Q: The target is a DUF4102 domain-containing protein from Enterobacteriaceae: MALTDLAIRHARLLGKAYRLSDCHGLYIQVNPSGSKLWYLKFRFGNKKNRMALGPYPLISLVLAREKQADRRRLILEGINPAEKRREEKRGGEPLYTLSPWRANGSPAT

The starting binder is a nanobody, numbered sequentially along its chain: QVQLVETGGGLVQPGGSLRLSCTASGFTSSFYLRTWYRQAPGKQRELVAVISRSGSVTNYTDSVRGRFTISRDNTKNMVYLQMNSLKPEDTAVYYCNVLNSDSWGQGTQVTVSS

A: All structures and binding effects here are computed predictions, not measurements.

Q: Would the binder bind better or worse after F27W+R53K+S101N?

A: Worse, by prediction, so the starting design remains the template. Its F27 rests on target I79, its R53 forms a salt bridge with target D70, and its S101 grazes target Y96. Lysine keeps the charge, but the variant has no reliable pose to show what changes.

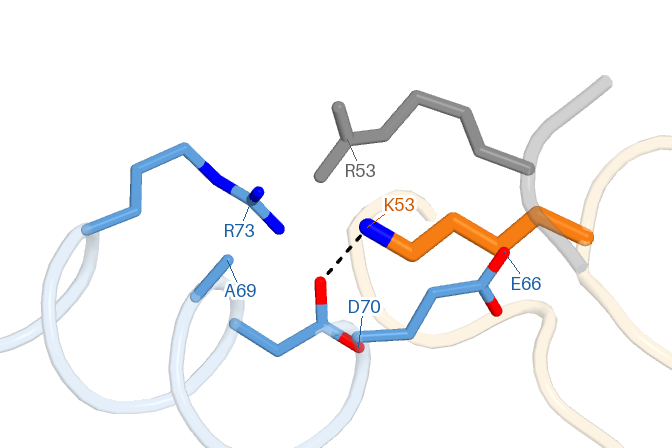
R53K near target E66, D70 and R73, with the old side chain gray, the new one orange and target residues blue. Only one of the repeated predictions is pictured each time, with dashes for its possible hydrogen bonds; the text goes by what most predictions agree on, which may be fewer bonds.

Q: I'm tempted to drop T35N. Would that mean missing a better binder?

A: No, predicted binding is about the same, and the template stays. In CDR1, T35 has no steady contact, while asparagine just reaches target K67. The binder shifts, gaining contacts with target L63 and R102 but losing its L99 packing against target K67, perhaps an even trade.

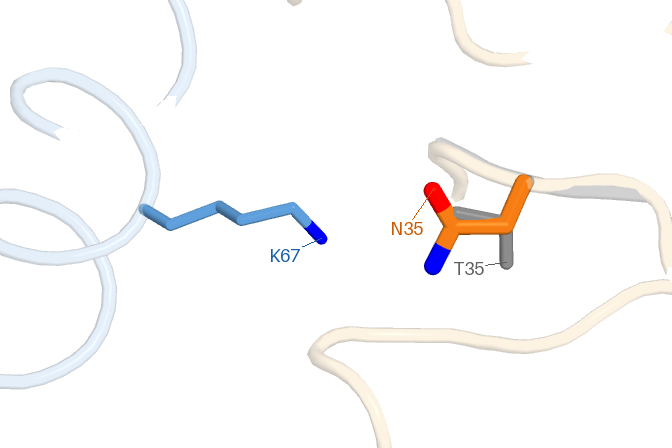
T35N beside target K67, with the old binder laid onto the new pose.

Q: Should Y32M+N59D+N100Q bind worse than the template?

A: Yes, it is predicted to, and its placement is uncertain. In the template, Y32 hydrogen-bonds to target R73, N59 to the backbone of target P57 and L58, and N100 lies against target L53. Methionine and aspartate give up side-chain hydrogen-bond donors, which may contribute.

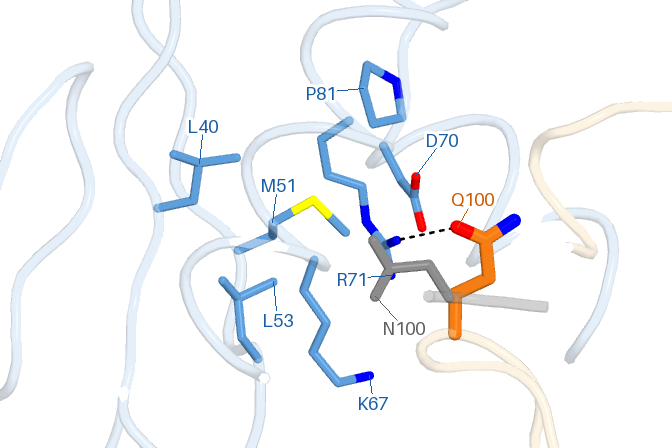
N100Q near target L53, K67 and R71.

Q: Does F27L+Y32Q+V50M raise, lower or preserve binding?

A: It lowers predicted binding and leaves no dependable pose. Two aromatic rings go from CDR1: F27 on target I79, and Y32 on target D70 and R73. In CDR2, methionine lengthens a side chain already touching target I59 and L63. Lost packing or crowding could be responsible.

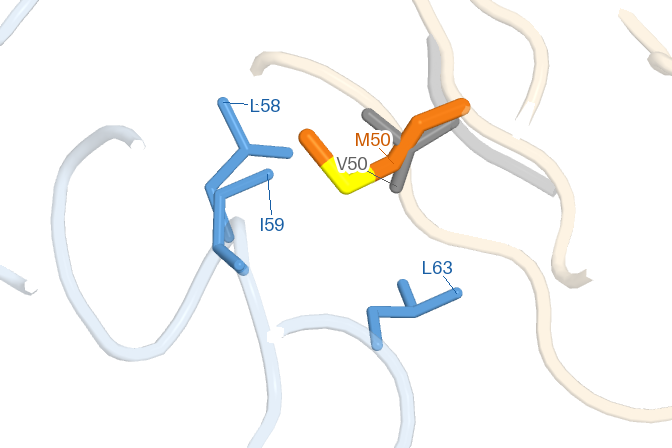
V50M by target L58, I59 and L63, laid onto the template's pose.

Q: Is R53Y+D102Y worth pursuing?

A: No, it is expected to bind worse, with no convincing pose. The binder's D102 only brushes target K84 and Y96, whereas its R53 pairs with target D70. Tyrosine cannot supply that positive charge, a plausible but unisolated cause.

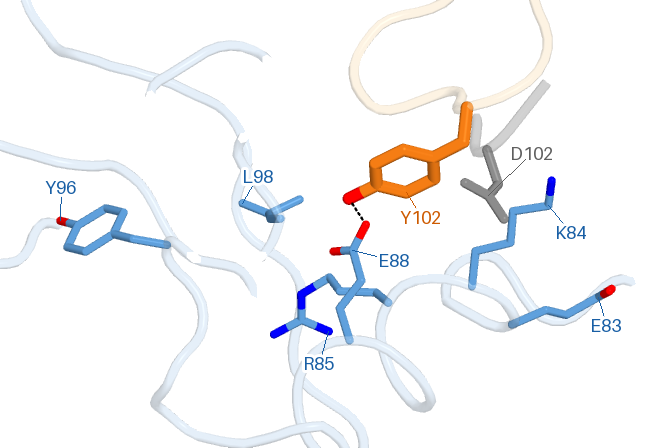
D102Y near target K84 and Y96.

Q: Would Y32R+S101G strengthen the grip?

A: No, the predicted grip weakens, and the pose is unresolved. Glycine removes a marginal CDR3 contact with target Y96. Arginine puts a positive charge where the binder's Y32 meets target R73, so repulsion is possible.

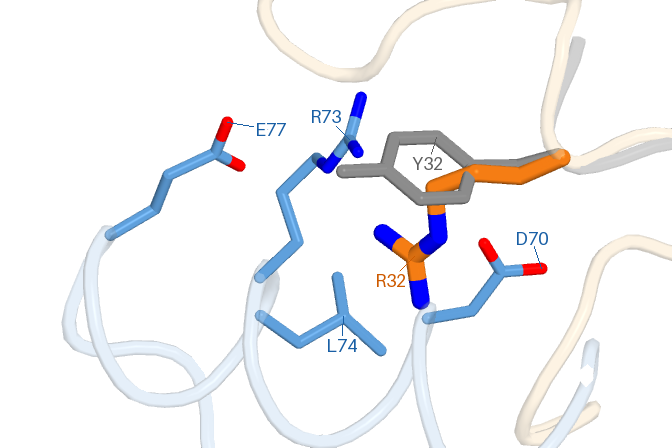
Y32R near target D70 and R73, laid onto the template's pose.

Q: Would binding be better or worse after F31L+L33T+L99G?

A: Better, by prediction, and this becomes the template. Binder position 33 previously had no steady contact; threonine packs against target E66 and hydrogen-bonds to target D70. L31 keeps phenylalanine's packing on target R73 and adds a backbone hydrogen bond. G99 gives up leucine's packing on target K67 and D70, and the shifted binder loses its R34 salt bridges to target E66 and D70. The new hydrogen bonds may outweigh those losses.

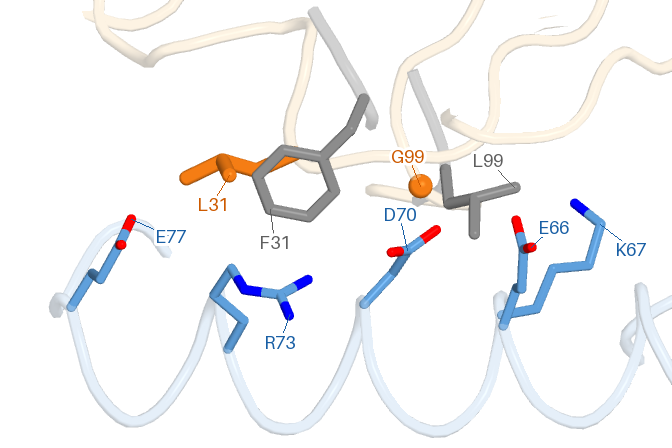
L99G and F31L near target K67, D70 and R73.

Q: Would dropping T35N+V50P mean missing a better binder?

A: Yes, keep it as the new template; predicted binding is far better. The binder's N35 turns a faint touch into a hydrogen bond with target K67, and its T33 bonds there too. P50 adds target L58 to valine's contacts with I59 and L63, a nonpolar patch suited to proline's ring. The shift costs binder D102 a salt bridge with target R71. T35N alone was neutral on the earlier template, so the gain may need proline, the intervening replacements or both.

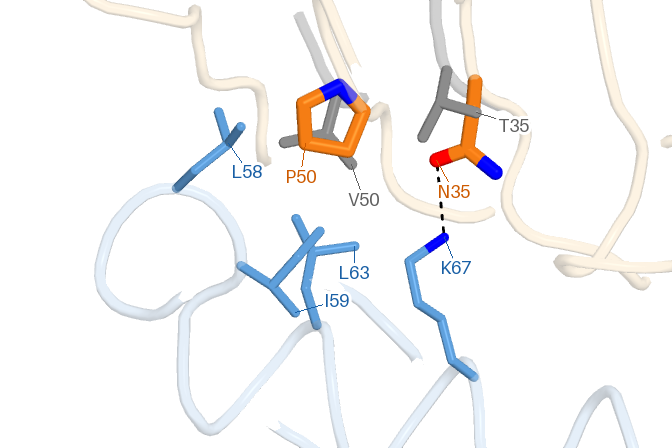
V50P and T35N with target L58, I59, L63 and K67.

Q: Should S52D+D102E bind worse than the template?

A: Yes, far worse in the prediction, with no trustworthy pose. Aspartate brings negative charge where the binder's S52 grazes target E66, and glutamate lengthens a CDR3 residue lying against target P81 and A82. Either could disturb the fit.

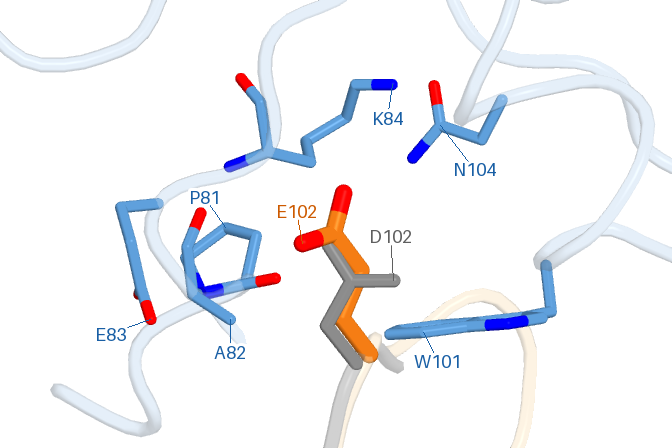
D102E near target P81 and A82, laid onto the template's pose.

Q: Does T33P+N59Y+S103D raise, lower or preserve binding?

A: It lowers predicted binding sharply, and the binder cannot be placed reliably. Proline lacks the hydroxyl and backbone NH available to T33, which bonds to target K67 and D70. Tyrosine replaces the amide bonding to the backbone of target P57 and L58. These losses seem likelier causes than changing binder S103, which only skims target I79 and N80.

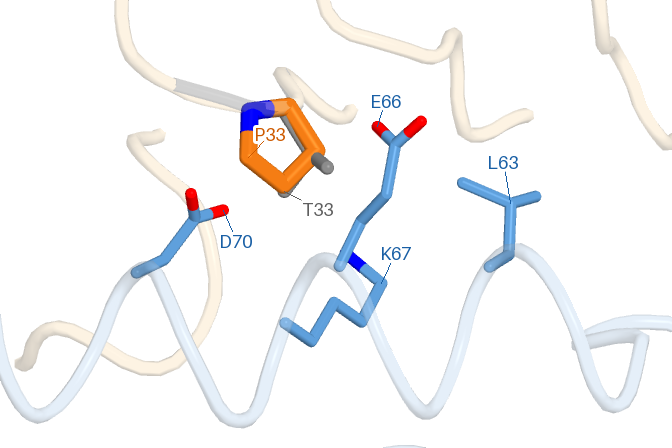
T33P near target K67 and D70, laid onto the template's pose.

Q: Is F27M worth pursuing?

A: Yes, it is predicted to bind better and becomes the template. Both side chains pack against target I79, with a shift in pose. Flexible methionine may fit that nonpolar spot more easily, but the contacts don't explain the gain.

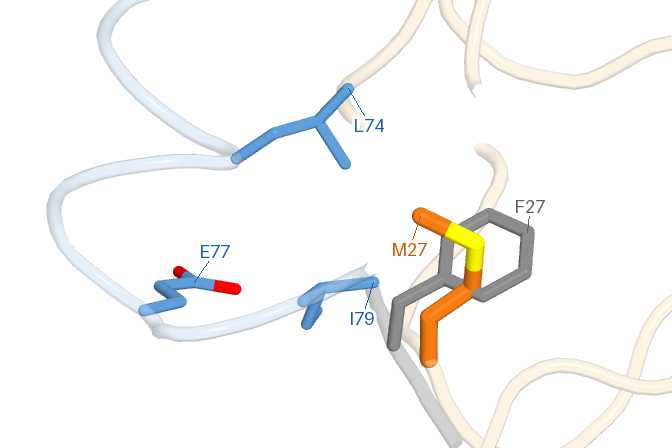
F27M near target L74, E77 and I79.

Q: Would T28D+R34S+V57I strengthen the grip?

A: Yes, predicted binding strengthens, and all three carry forward. Binder position 28 has no steady contact before or after, and position 34 still only brushes target K67. In CDR2, V57 grazes target S60, while the larger isoleucine packs against target V62. That nonpolar contact may help, though the replacements are not separated.

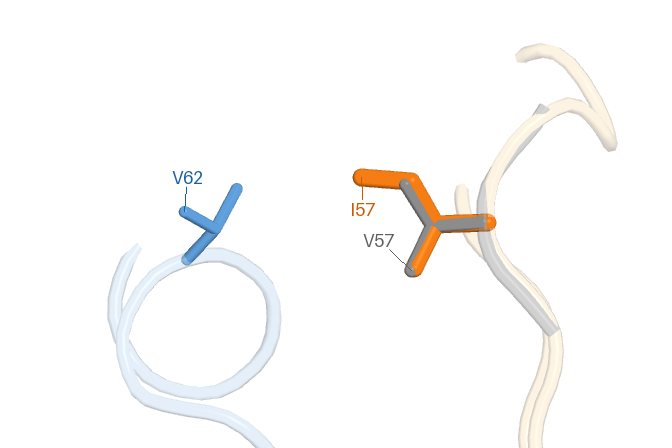
V57I beside target V62, with the old binder laid onto the new pose.

Q: Would binding be better or worse after G26D+S34P+P50S?

A: Far worse, the prediction says, with no settled pose. Polar serine replaces the binder's P50 against target L58, I59 and L63, probably a poor match. Binder G26 and S34 scarcely touch the target, but replacing them could restrict the CDR1 backbone.

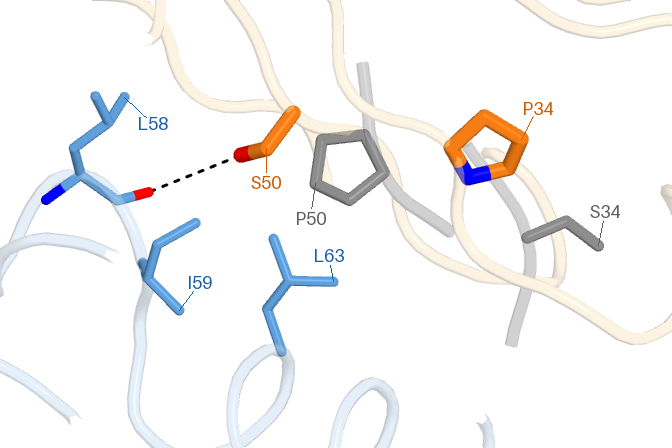
P50S and S34P, with target L58, I59 and L63.

Q: I'm tempted to drop N100V. Would I miss a better binder?

A: No, drop it; predicted binding declines steeply. In CDR3, N100 hydrogen-bonds to target K67 and, through backbone, to target R71. Valine packs against both, plus target M51 and L53, but makes neither bond. The binder shifts and loses contact with target I79 and L74. Extra nonpolar packing apparently cannot replace the polar anchor.

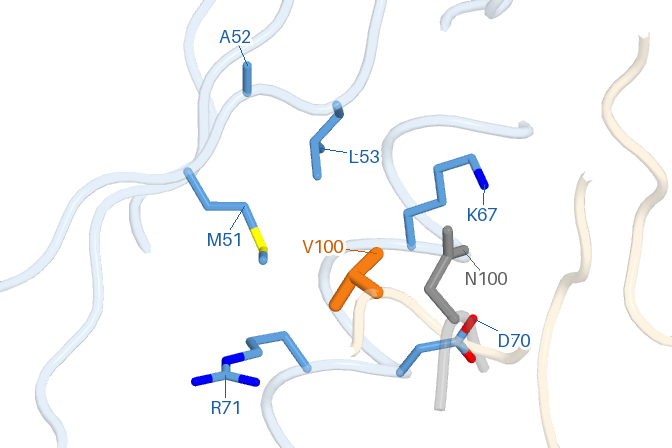
N100V among target M51, L53, K67 and R71.

Q: Should N35S+R53T+S101T bind worse than the template?

A: Yes, it is predicted to bind far worse. The binder's T53 still hydrogen-bonds to target E66 but loses arginine's salt bridges with E66 and D70. Its shorter S35 no longer bonds to target K67, nor does its N100 in the shifted pose. T101 touches target L74 as serine did, so the polar losses are the likelier cause.

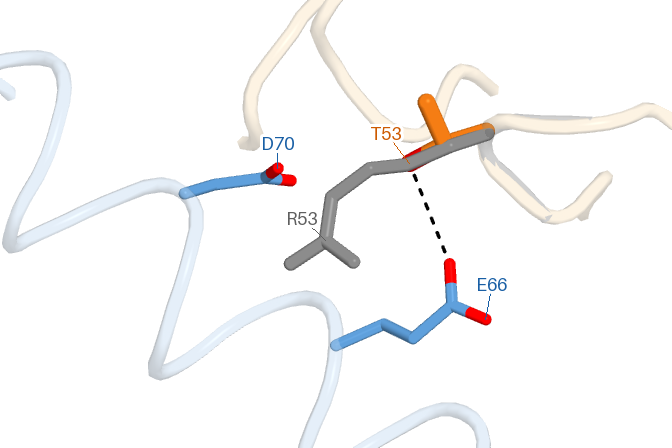
R53T near target E66 and D70, with the old binder laid onto the new pose.

Q: Does R53P raise, lower or preserve binding?

A: It greatly lowers predicted binding, leaving no credible pose. Proline removes the charge that pairs with target E66 and D70, along with a backbone NH, and may distort CDR2. Every variant lacking this arginine has fared worse, even with lysine, though only this trial isolates the position.

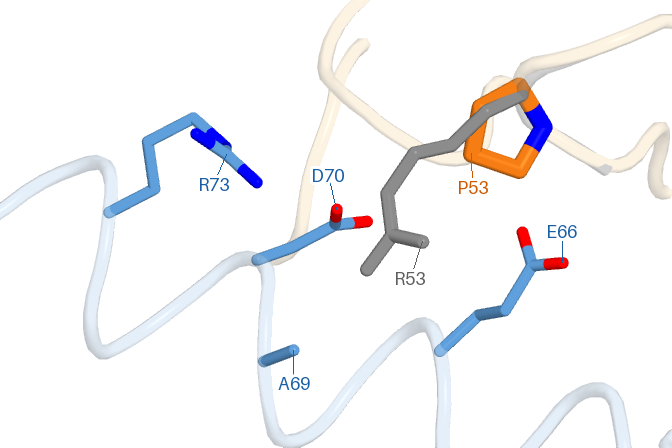
R53P near target E66, D70 and R73, laid onto the template's pose.

Q: Is S52M+I57F+G99Y worth pursuing?

A: No, it is expected to bind worse. The binder's M52 and Y99 turn faint touches into packing, on target E66 and on D70 and L74 respectively, while F57 keeps isoleucine's contact with target V62. But the pose moves, and binder V2 and M27 leave target I79, as L31 loses its packing on target R73. The added bulk may push those residues away.

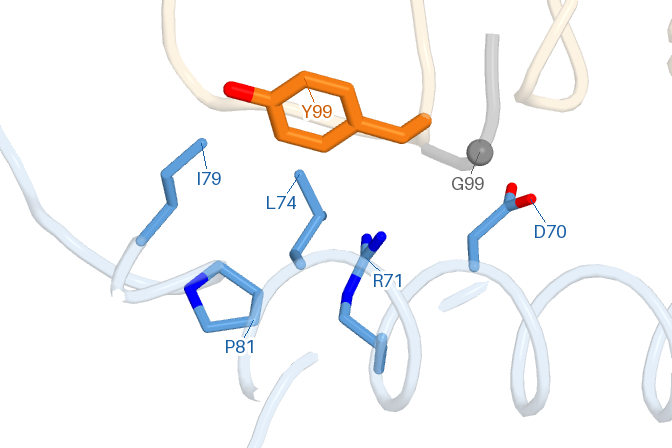
G99Y near target D70, R71 and L74.

Q: Which design is best overall?

A: The template carrying F27M+T28D+F31L+L33T+R34S+T35N+V50P+V57I+L99G. It has a confidently modelled interface and is predicted to bind far better than the start: QVQLVETGGGLVQPGGSLRLSCTASGMDSSLYTSNWYRQAPGKQRELVAPISRSGSITNYTDSVRGRFTISRDNTKNMVYLQMNSLKPEDTAVYYCNVGNSDSWGQGTQVTVSS

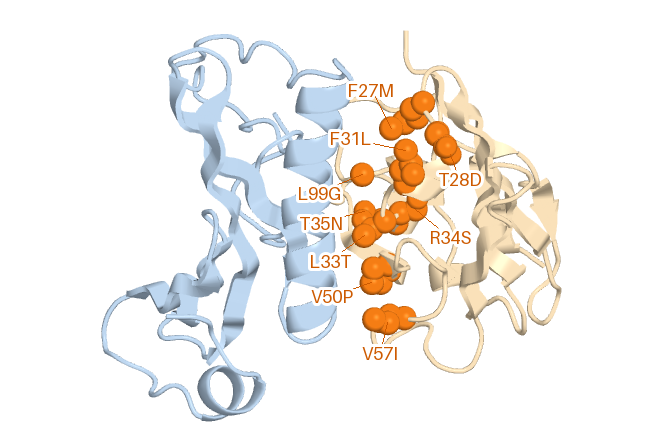
The final complex, target pale blue and binder pale orange, with side chains that differ from the start as orange spheres.

Q: What does this target want from a binder?

A: The predictions favor polar partners for its charged helix: binder T33, N35 and N100 hydrogen-bonding to target K67, T33 also bonding to D70, and arginine at binder position 53 bridging target E66 and D70. Binder L31 and Y32 lie against target R73, and binder N59 bonds to the backbone of target P57 and L58.

Around these, they favor modest nonpolar side chains: binder P50 on target L58, I59 and L63, I57 on target V62, and M27 on target I79. They disfavor valine at binder position 100 and proline at 53. Less certainly, since these replacements came in groups, avoid proline at binder position 33, serine at 50, acid or bulk at 52, and bulk at 99.